# Mutating a nanobody against a DUF1993 protein

The target is a DUF1993 domain-containing protein from Xanthomonadales, possibly a single domain of it.

Target sequence: MSTALSMHQASVPVLLRALKNLRHVLEKGEAHAREKGYEPTILLQSRLAPDMLPLVRQVQIATDTAKFAVARLSATESPRFEDAETTFDELYARLEAVAEYLRTFDDAALAGSEDRRITLTTRTRGELVFDGRGYLFGFVLPNVFFHLTTAYAILRHNGVPLGKLDYLGPDA

Starting nanobody, numbered sequentially along the chain: QVQLVESGGGLVQAGGSLRLSCAASGFTSRIIIMAWYRQAPGKEREWVAAIIPESGSAKYADSVKGRFTISRDNAKNTVYLQMNSLKPEDTAVYYCYVISSRKYWGQGTQVTVSA

Structure prediction before any mutation:
């Protein structure tokens, strides 16, 4: 029937899969820490370099990016998170909350959003202005995968037995 | 200790109405999302409706839009599901679902809609 890619098809299922894969690598990380006999929360404060954000922040930003994507494309409010997680279980709850929120958006909720004007205020560049298409493909998706990959890399750097298939998920 | 207590289920004739309640207690962290799911015999559990308690923003599955209304009372940490124009297809166990620092499921309440 239709061969056109909708804004919903390009966003919600892609983001849901990204969050599922992020949860998967985190679960392997937690299991690894327990197998090795150290507190899993140590991994949450791990970072690749002193000036890079730790694992917990990578997850918080990835989930916020996904959450704000559908809120901004639909011009609606989103749930607020305090960024206060200190355990893996709390991060799993955040992932599930964002996934649940994304699932409430259907095709109609995002119809026409490709042309919606989106303005982001940044600390370093002032205002960034996008149409919805540019926002999704030029900011949201690259940013989510940046933080997912960084979370993967932090875990792998700490010896968690992860490979590309853990990052891509079983349906790759 | 966290508890979710559903009530309001029962037997009703098609076209009738029921109001489900889910009282949440024992939470030490802010509740982020409250939702209702349902599961008919032999089927997978499915999402029905969700609400963001802080803002009151609500969303619904297509199968219940226009017939069901989710609402909350933040002072009582209670979520409601007003179910109108009930159909036999709505027969299921209805589960309260809450996300805060962890995810929680209620025990479920049976809704049976007779022809």
């Amino acid at each position: 029937m239709s061969t056109a890619l909708s804004m919903h098809q390009a966003s919600v299922p892609v983001l849901l899969r990204a969050l599922k894969n992020l949860r998967h690598v985190l679960e392997k990380g937690e299991a690894h820490a327990r197998e090795k006999g150290y507190e899993p929360t140590i991994l949450l404060q791990s970072r690749l370099a002193p000036d890079m954000l730790p694992l917990v922040r990578q997850v918080q930003i990835a989930t916020d990016t996904a959450k704000f994507a559908v809120a901004r494309l639909s011009a609606t409010e989103s749930p607020r998170f305090e960024d206060a997680e200190t355990t893996f279980d709390e991060l799993y709850a955040r992932l599930e909350a964002v996934a649940e929120y994304l699932r409430t958006f259907d095709d109609a909720a995002l119809a026409g959003s490709e042309d919606r004007r989106i303005t982001l205020t940044t600390r370093t560049r002032g205002e960034l202005v996008f149409d919805g298409r540019g926002y999704l493909f030029g900011f949201v998706l690259p940013n989510v995968f940046f933080h997912l990959t960084t979370a993967y890399a932090i875990l792998r750097h700490n010896g968690v037995p992860l490979g590309k298939l853990d990052y891509l998920g079983p349906d790759a | 200790q966290v508890q979710l207590v559903e009530s309001g289920g029962g037997l009703v004739q098609a076209g009738g109405s029921l109001r489900l309640s889910c009282a949440a207690s024992g939470f030490t962290s802010r509740i982020i999302i409250m939702a209702w799911y349902r599961q008919a015999p032999g089927k997978e559990r499915e999402w029905v409706a969700a609400i963001i308690p802080e803002s009151g923003s609500a969303k619904y599955a297509d199968s219940v839009k226009g017939r069901f209304t989710i609402s909350r009372d933040n002072a009582k940490n209670t979520v409601y599901l007003q179910m109108n124009s009930l159909k036999p297809e709505d027969t299921a166990v209805y589960y309260c679902y809450v996300i805060s620092s962890r995810k929680y499921w209620g025990q479920g309440t049976q809704v049976t809609v007779s022809a």

All structures and changes in binding described here are computer predictions, not laboratory measurements.

1. What happens if we mutate the binder's Ser100 to Arg, in CDR3, where serine only grazes the target's Ala93? The mutation is predicted to be harmful. No reliable bound arrangement emerges, so we can only guess that a long, charged side chain is hard to accommodate here.

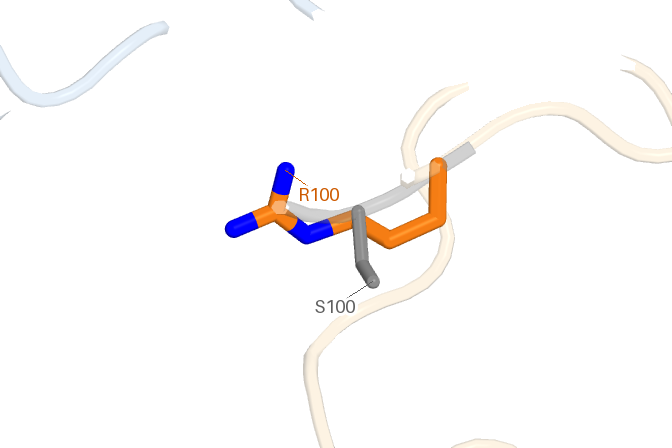
Ser100 to Arg, with the old side chain gray and the new one orange; target residues, blue in these close-ups, are too distant to appear. Here and below, any dashes link polar atoms that lie close in one sampled model; only those that persist from model to model count as bonds in the text.

2. The binder's Ile99, also in CDR3, rests against the target's helical Glu96, Ala97 and Glu100. What does Ile99 to Val do? It is predicted to be harmful, leaving the complex uncertain. Valine is just one carbon shorter, but that reach may matter against the helix.

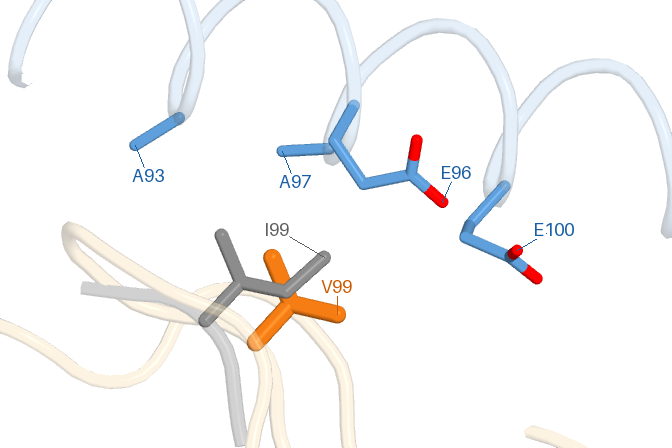
Ile99 to Val beside the target's Ala93, Glu96, Ala97 and Glu100.

3. In CDR1, the binder's Ile33 lies against the target's Ala97 and Glu100. How does Ile33 to Leu fare? The prediction is harmful, with no dependable placement of the binder. These side chains are equal in size but branch at different carbons, so shape probably counts.

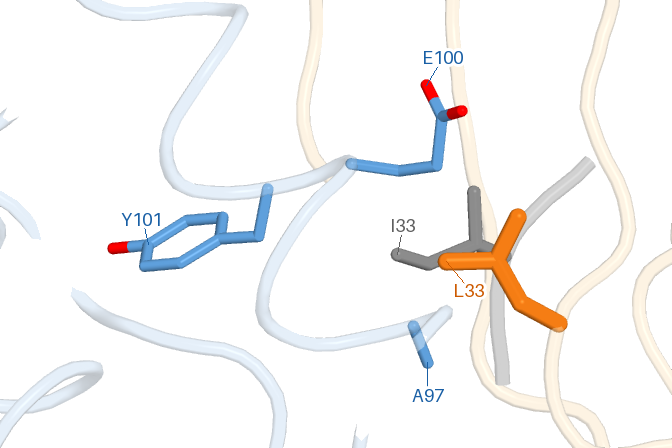
Ile33 to Leu near the target's Ala97, Glu100 and Tyr101.

4. What about Glu54 to Phe in the binder's CDR2, where glutamate touches the target's Arg80 and forms a salt bridge with it? This is predicted to be harmful, and the binding geometry becomes unclear. An aromatic ring can stack on arginine, but presumably cannot replace the opposite charge here.

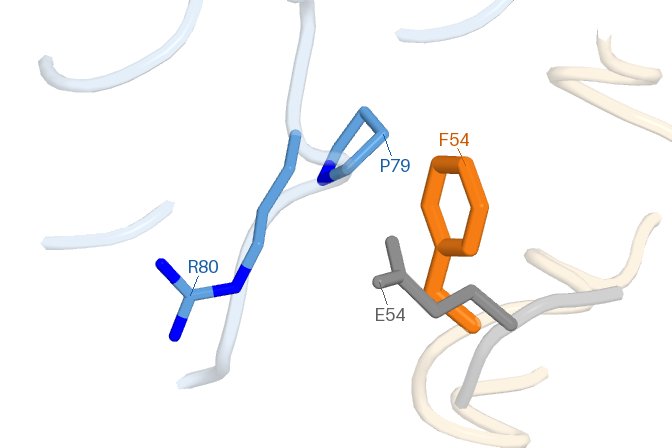
Glu54 to Phe near the target's Pro79 and Arg80.

5. The binder's Lys103, in CDR3, sits close to another positive charge, the target's Arg23. What follows from Lys103 to Tyr? A harmful effect is predicted, without a trustworthy complex. Removing a possible repulsion is evidently not enough; perhaps lysine's charge suits the acidic helix nearby.

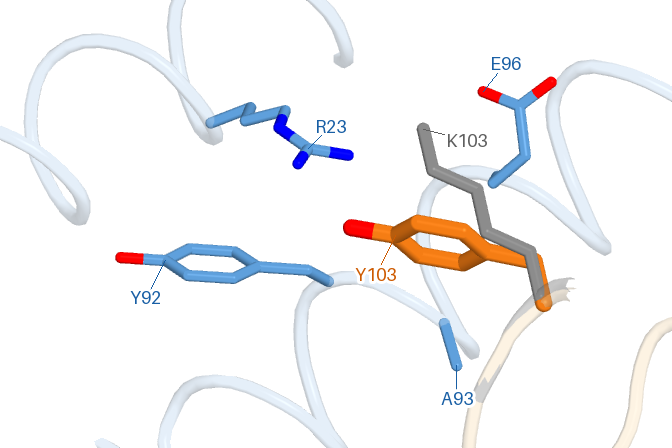
Lys103 to Tyr, overlaid on the earlier pose, with the target's Arg23, Tyr92, Ala93 and Glu96.

6. Suppose we mutate the binder's Ile33 to Asp, at its contact with the target's Ala97 and Glu100? That is predicted to be harmful, and no convincing docked position appears. Aspartate would trade a hydrophobic surface for a negative charge beside a glutamate, both plausible costs.

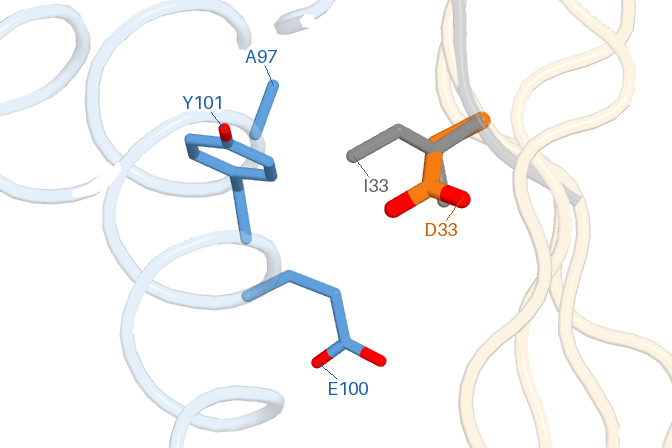
Ile33 to Asp, overlaid on the earlier pose, with the target's Ala97, Glu100 and Tyr101.

7. The binder's Lys59, in CDR2, leans on the target's Thr104 and Phe105. How does Lys59 to Leu compare? It comes out as harmful in the prediction, with the binder's position unresolved. Leucine is hydrophobic but may lack lysine's reach and flexibility.

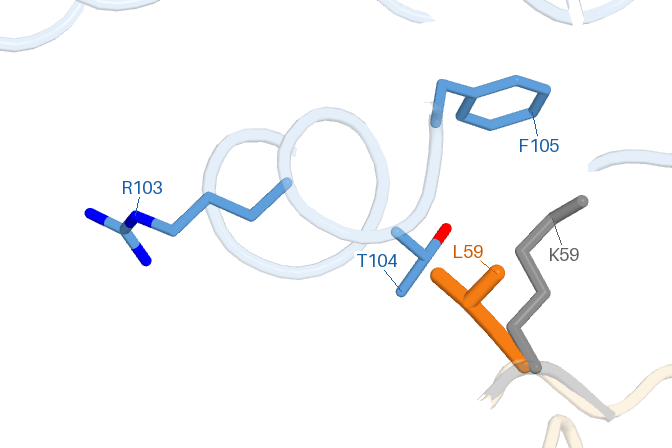
Lys59 to Leu, overlaid on the earlier pose, with the target's Arg103, Thr104 and Phe105.

8. What is the effect of Arg102 to Tyr in the binder's CDR3, where arginine makes a salt bridge to the target's Asp89? It is predicted to be harmless, with no clear gain. Tyrosine lies against Asp89, while the binder's Ile32 and Tyr97 gain packing on the target's Pro79 and Glu96, respectively. Those contacts may offset the lost bridge. The starting sequence remains the working design.

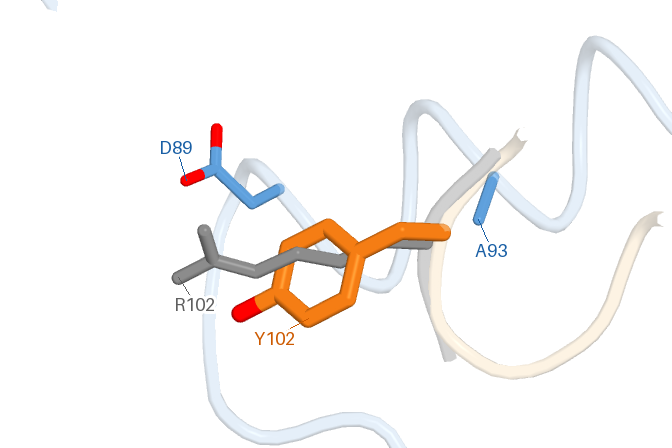
Arg102 to Tyr beside the target's Asp89 and Ala93.

9. In CDR2, the binder's Ile52 nestles against the target's Ser78, Pro79 and Tyr101. What comes of Ile52 to Asp? The mutation is predicted to be harmful, giving no credible bound structure. Proline and tyrosine rings offer a largely nonpolar surface, probably a poor home for a carboxylate.

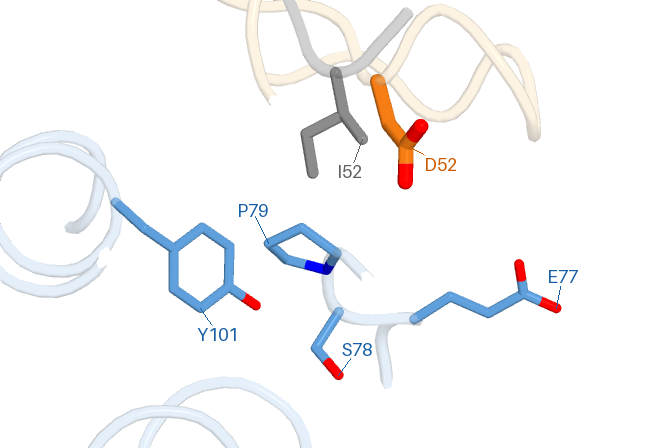
Ile52 to Asp among the target's Glu77, Ser78, Pro79 and Tyr101.

10. The binder's Ser55, in the same loop, just brushes the target's Glu77. What does Ser55 to Gly bring? The predicted effect is harmful, and the complex is again ill defined. So faint a contact explains little, though glycine might loosen the loop.

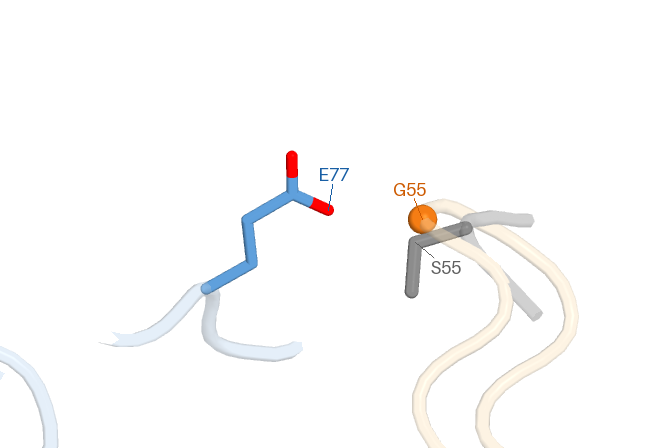
Ser55 to Gly, overlaid on the earlier pose, with the target's Glu77.

11. At the base of CDR3, the binder's Tyr97 hydrogen-bonds to the target's Glu96. What happens with Tyr97 to Leu? It is predicted to be very helpful. Leucine presses against the target's Glu100, and the binder's Ile33 gains contact with the target's Pro79. The smaller side chain may let the surfaces seat better, outweighing the hydrogen bond. Leu97 enters the working design.

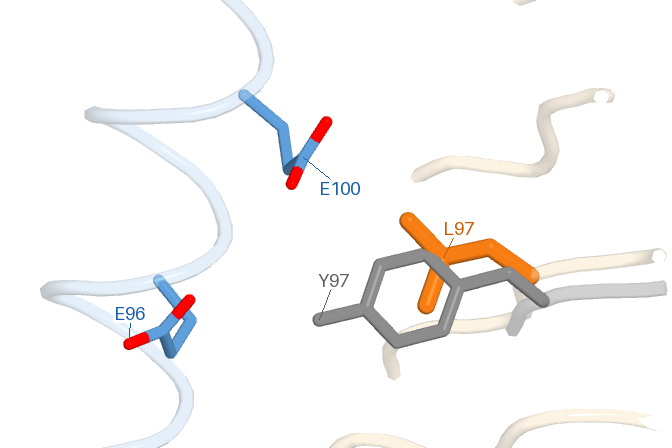
Tyr97 to Leu beside the target's Glu96 and Glu100.

12. Now consider the binder's Ile52 to Met: how does it change the fit against the target's Ser78, Pro79 and Tyr101? The prediction is strongly harmful. Methionine keeps those neighbors and adds the target's Glu77, while the binder's Ile33 loses the target's Pro79. Touching more residues need not mean fitting better, and this spot seems to prefer a compact, branched hydrophobe.

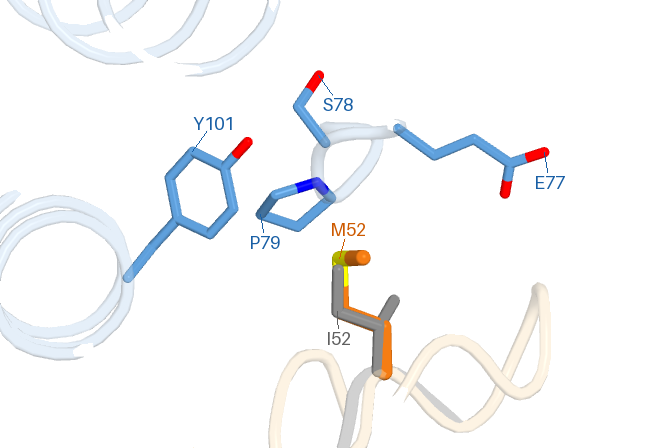
Ile52 to Met among the target's Glu77, Ser78, Pro79 and Tyr101.

13. The binder's Ala35, at the end of CDR1, has no consistent contact with the target. What does Ala35 to Leu do? This step is predicted to be helpful. Leucine reaches the target's Glu100, probably filling space along the nonpolar stem of that side chain. The binder's Ile33 loses the target's Pro79 here too, so that contact looks dispensable. The working design now carries Leu35 and Leu97.

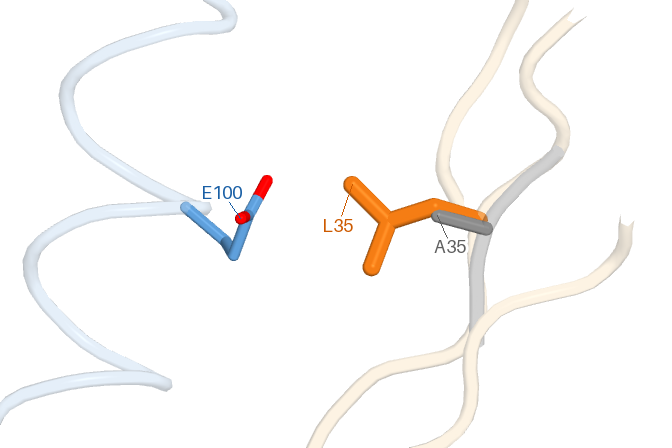
Ala35 to Leu beside the target's Glu100.

14. In CDR1, the binder's Arg30 forms a salt bridge with the target's Glu82. It also lies against the target's Arg80, hydrogen-bonding to its backbone despite their like charges. How does Arg30 to Ile fare? It is predicted to be harmless, leaving things about level. Isoleucine touches both residues, and the binder's Ile32 and Ser55 gain packing on the target's Ala97 and Glu77, respectively. Packing and reduced repulsion may balance the lost polar bonds. The working design keeps Arg30.

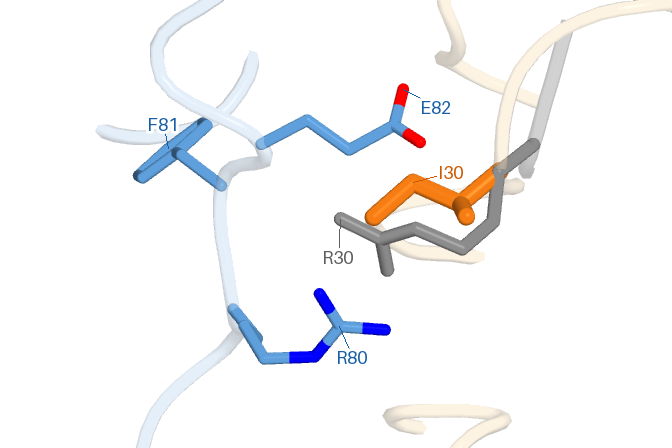
Arg30 to Ile beside the target's Arg80, Phe81 and Glu82.

15. In the working design, the binder's Ser55 hydrogen-bonds to the target's Glu77. What about Ser55 to His? The predicted effect is harmless but essentially neutral. Histidine keeps that bond, rests on Glu77 and bonds to the backbone of the target's Ser78; the binder's Ser57 also bonds to Glu77. These additions bring no evident benefit, suggesting one polar contact is enough, and Ser55 stays.

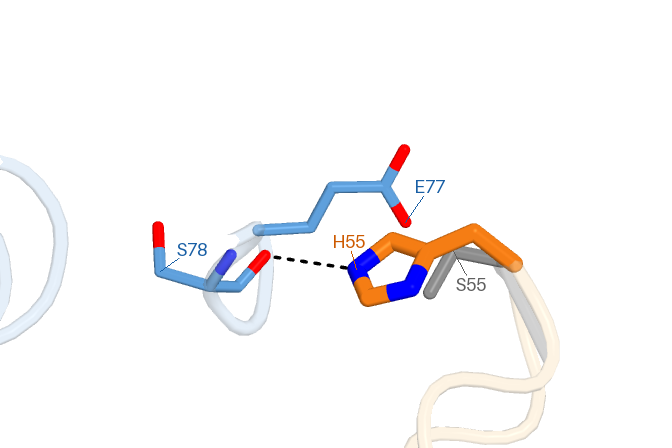
Ser55 to His beside the target's Glu77 and Ser78.

16. With Leu35 and Leu97 present, the binder's Ile99 covers the target's Ala93, Glu96 and Ala97. What does Ile99 to Val do in this setting? It is predicted to be very harmful. Valine instead meets the target's Ala97 and Glu100. The binder's Ile32 replaces Ile33 against Ala97, its Arg30 loses the bridge to the target's Glu82, and its Lys103 nears the target's like-charged Arg103. One missing carbon seems to shift the whole fit, despite a new contact between the binder's Ser57 and the target's Glu77.

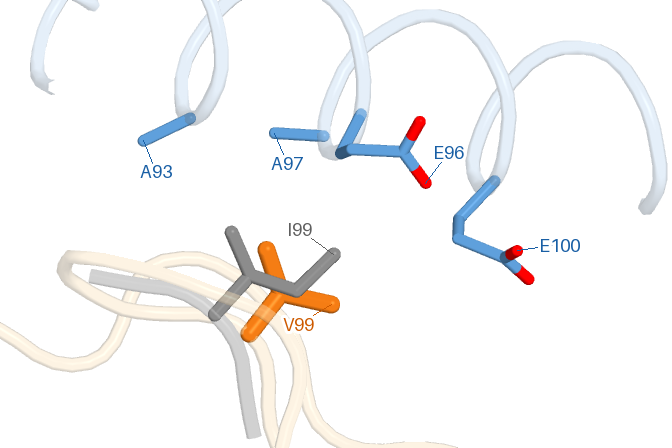
Ile99 to Val along the target's Ala93, Glu96, Ala97 and Glu100.

17. What if we mutate the binder's Glu54 to Gln, at its salt bridge with the target's Arg80? A strongly harmful effect is predicted. Glutamine scarcely reaches Arg80, the binder's Arg30 loses its bonds to the target's Arg80 backbone and Glu82, and its Ile33 leaves the target's Tyr101. Since glutamine keeps nearly the same shape, the negative charge is probably what matters, in keeping with the phenylalanine result.

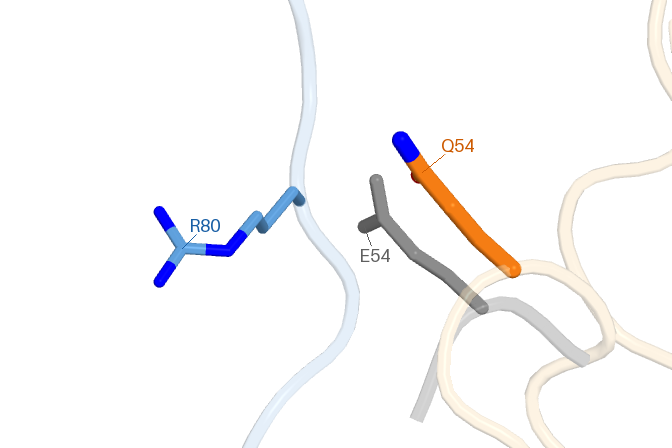
Glu54 to Gln beside the target's Arg80.

18. How does the binder's Arg30 to Gly affect its hold on the target's Arg80 and Glu82? It is predicted to be harmful. Glycine makes no lasting contact with the target. Given that isoleucine is tolerated, this position appears to need a side chain that reaches the loop, whether charged or not.

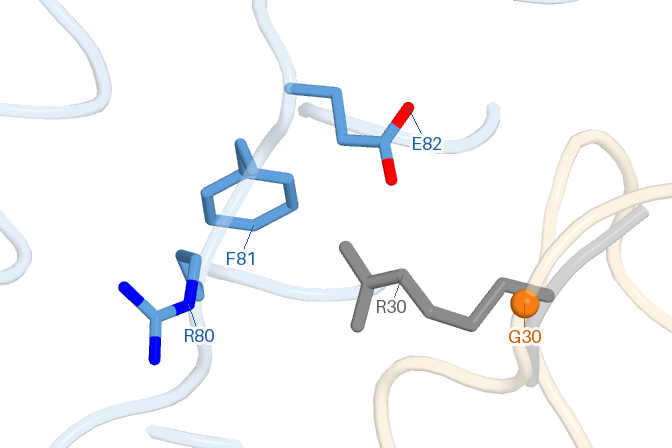
Arg30 to Gly near the target's Arg80, Phe81 and Glu82.

The best design overall combines Tyr97 to Leu with Ala35 to Leu. It is predicted to be a large improvement on the start, and its interface is modelled with confidence.

Final sequence: QVQLVESGGGLVQAGGSLRLSCAASGFTSRIIIMLWYRQAPGKEREWVAAIIPESGSAKYADSVKGRFTISRDNAKNTVYLQMNSLKPEDTAVYYCLVISSRKYWGQGTQVTVSA

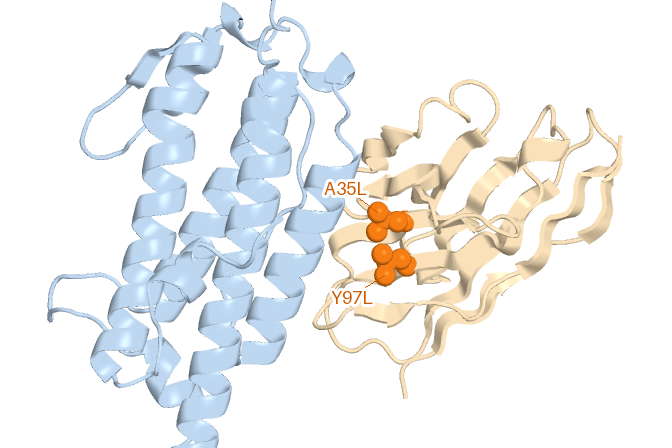
The final complex, with the target pale blue, the binder pale orange and the mutated side chains as orange spheres.

So what does this target want? Along its helix, the predictions favor closely fitting hydrophobic side chains. The binder's Leu35 and Leu97 meet the target's Glu100, which also hydrogen-bonds to the binder's Tyr37. Isoleucine is preferred at binder positions 33 and 99, covering the target's Ala93, Glu96, Ala97 and Tyr101 between them. Lysine is favored at binder position 103, where it now forms salt bridges with the target's Glu96 and Glu100, and at position 59, against the target's Thr104 and Phe105.

At the target's loop, the predictions favor the binder's Ile52 against Pro79 and its negatively charged Glu54 opposite Arg80. Binder position 55 takes a hydrogen-bonding side chain facing the target's Glu77, position 30 accepts arginine or isoleucine, and away from the loop, position 102 tolerates arginine or tyrosine. The predictions argue against reshaping the binder's isoleucines at 33, 52 and 99, putting aspartate at 33 or 52, neutralizing Glu54, placing arginine at 100, or trimming 30 or 55 to glycine.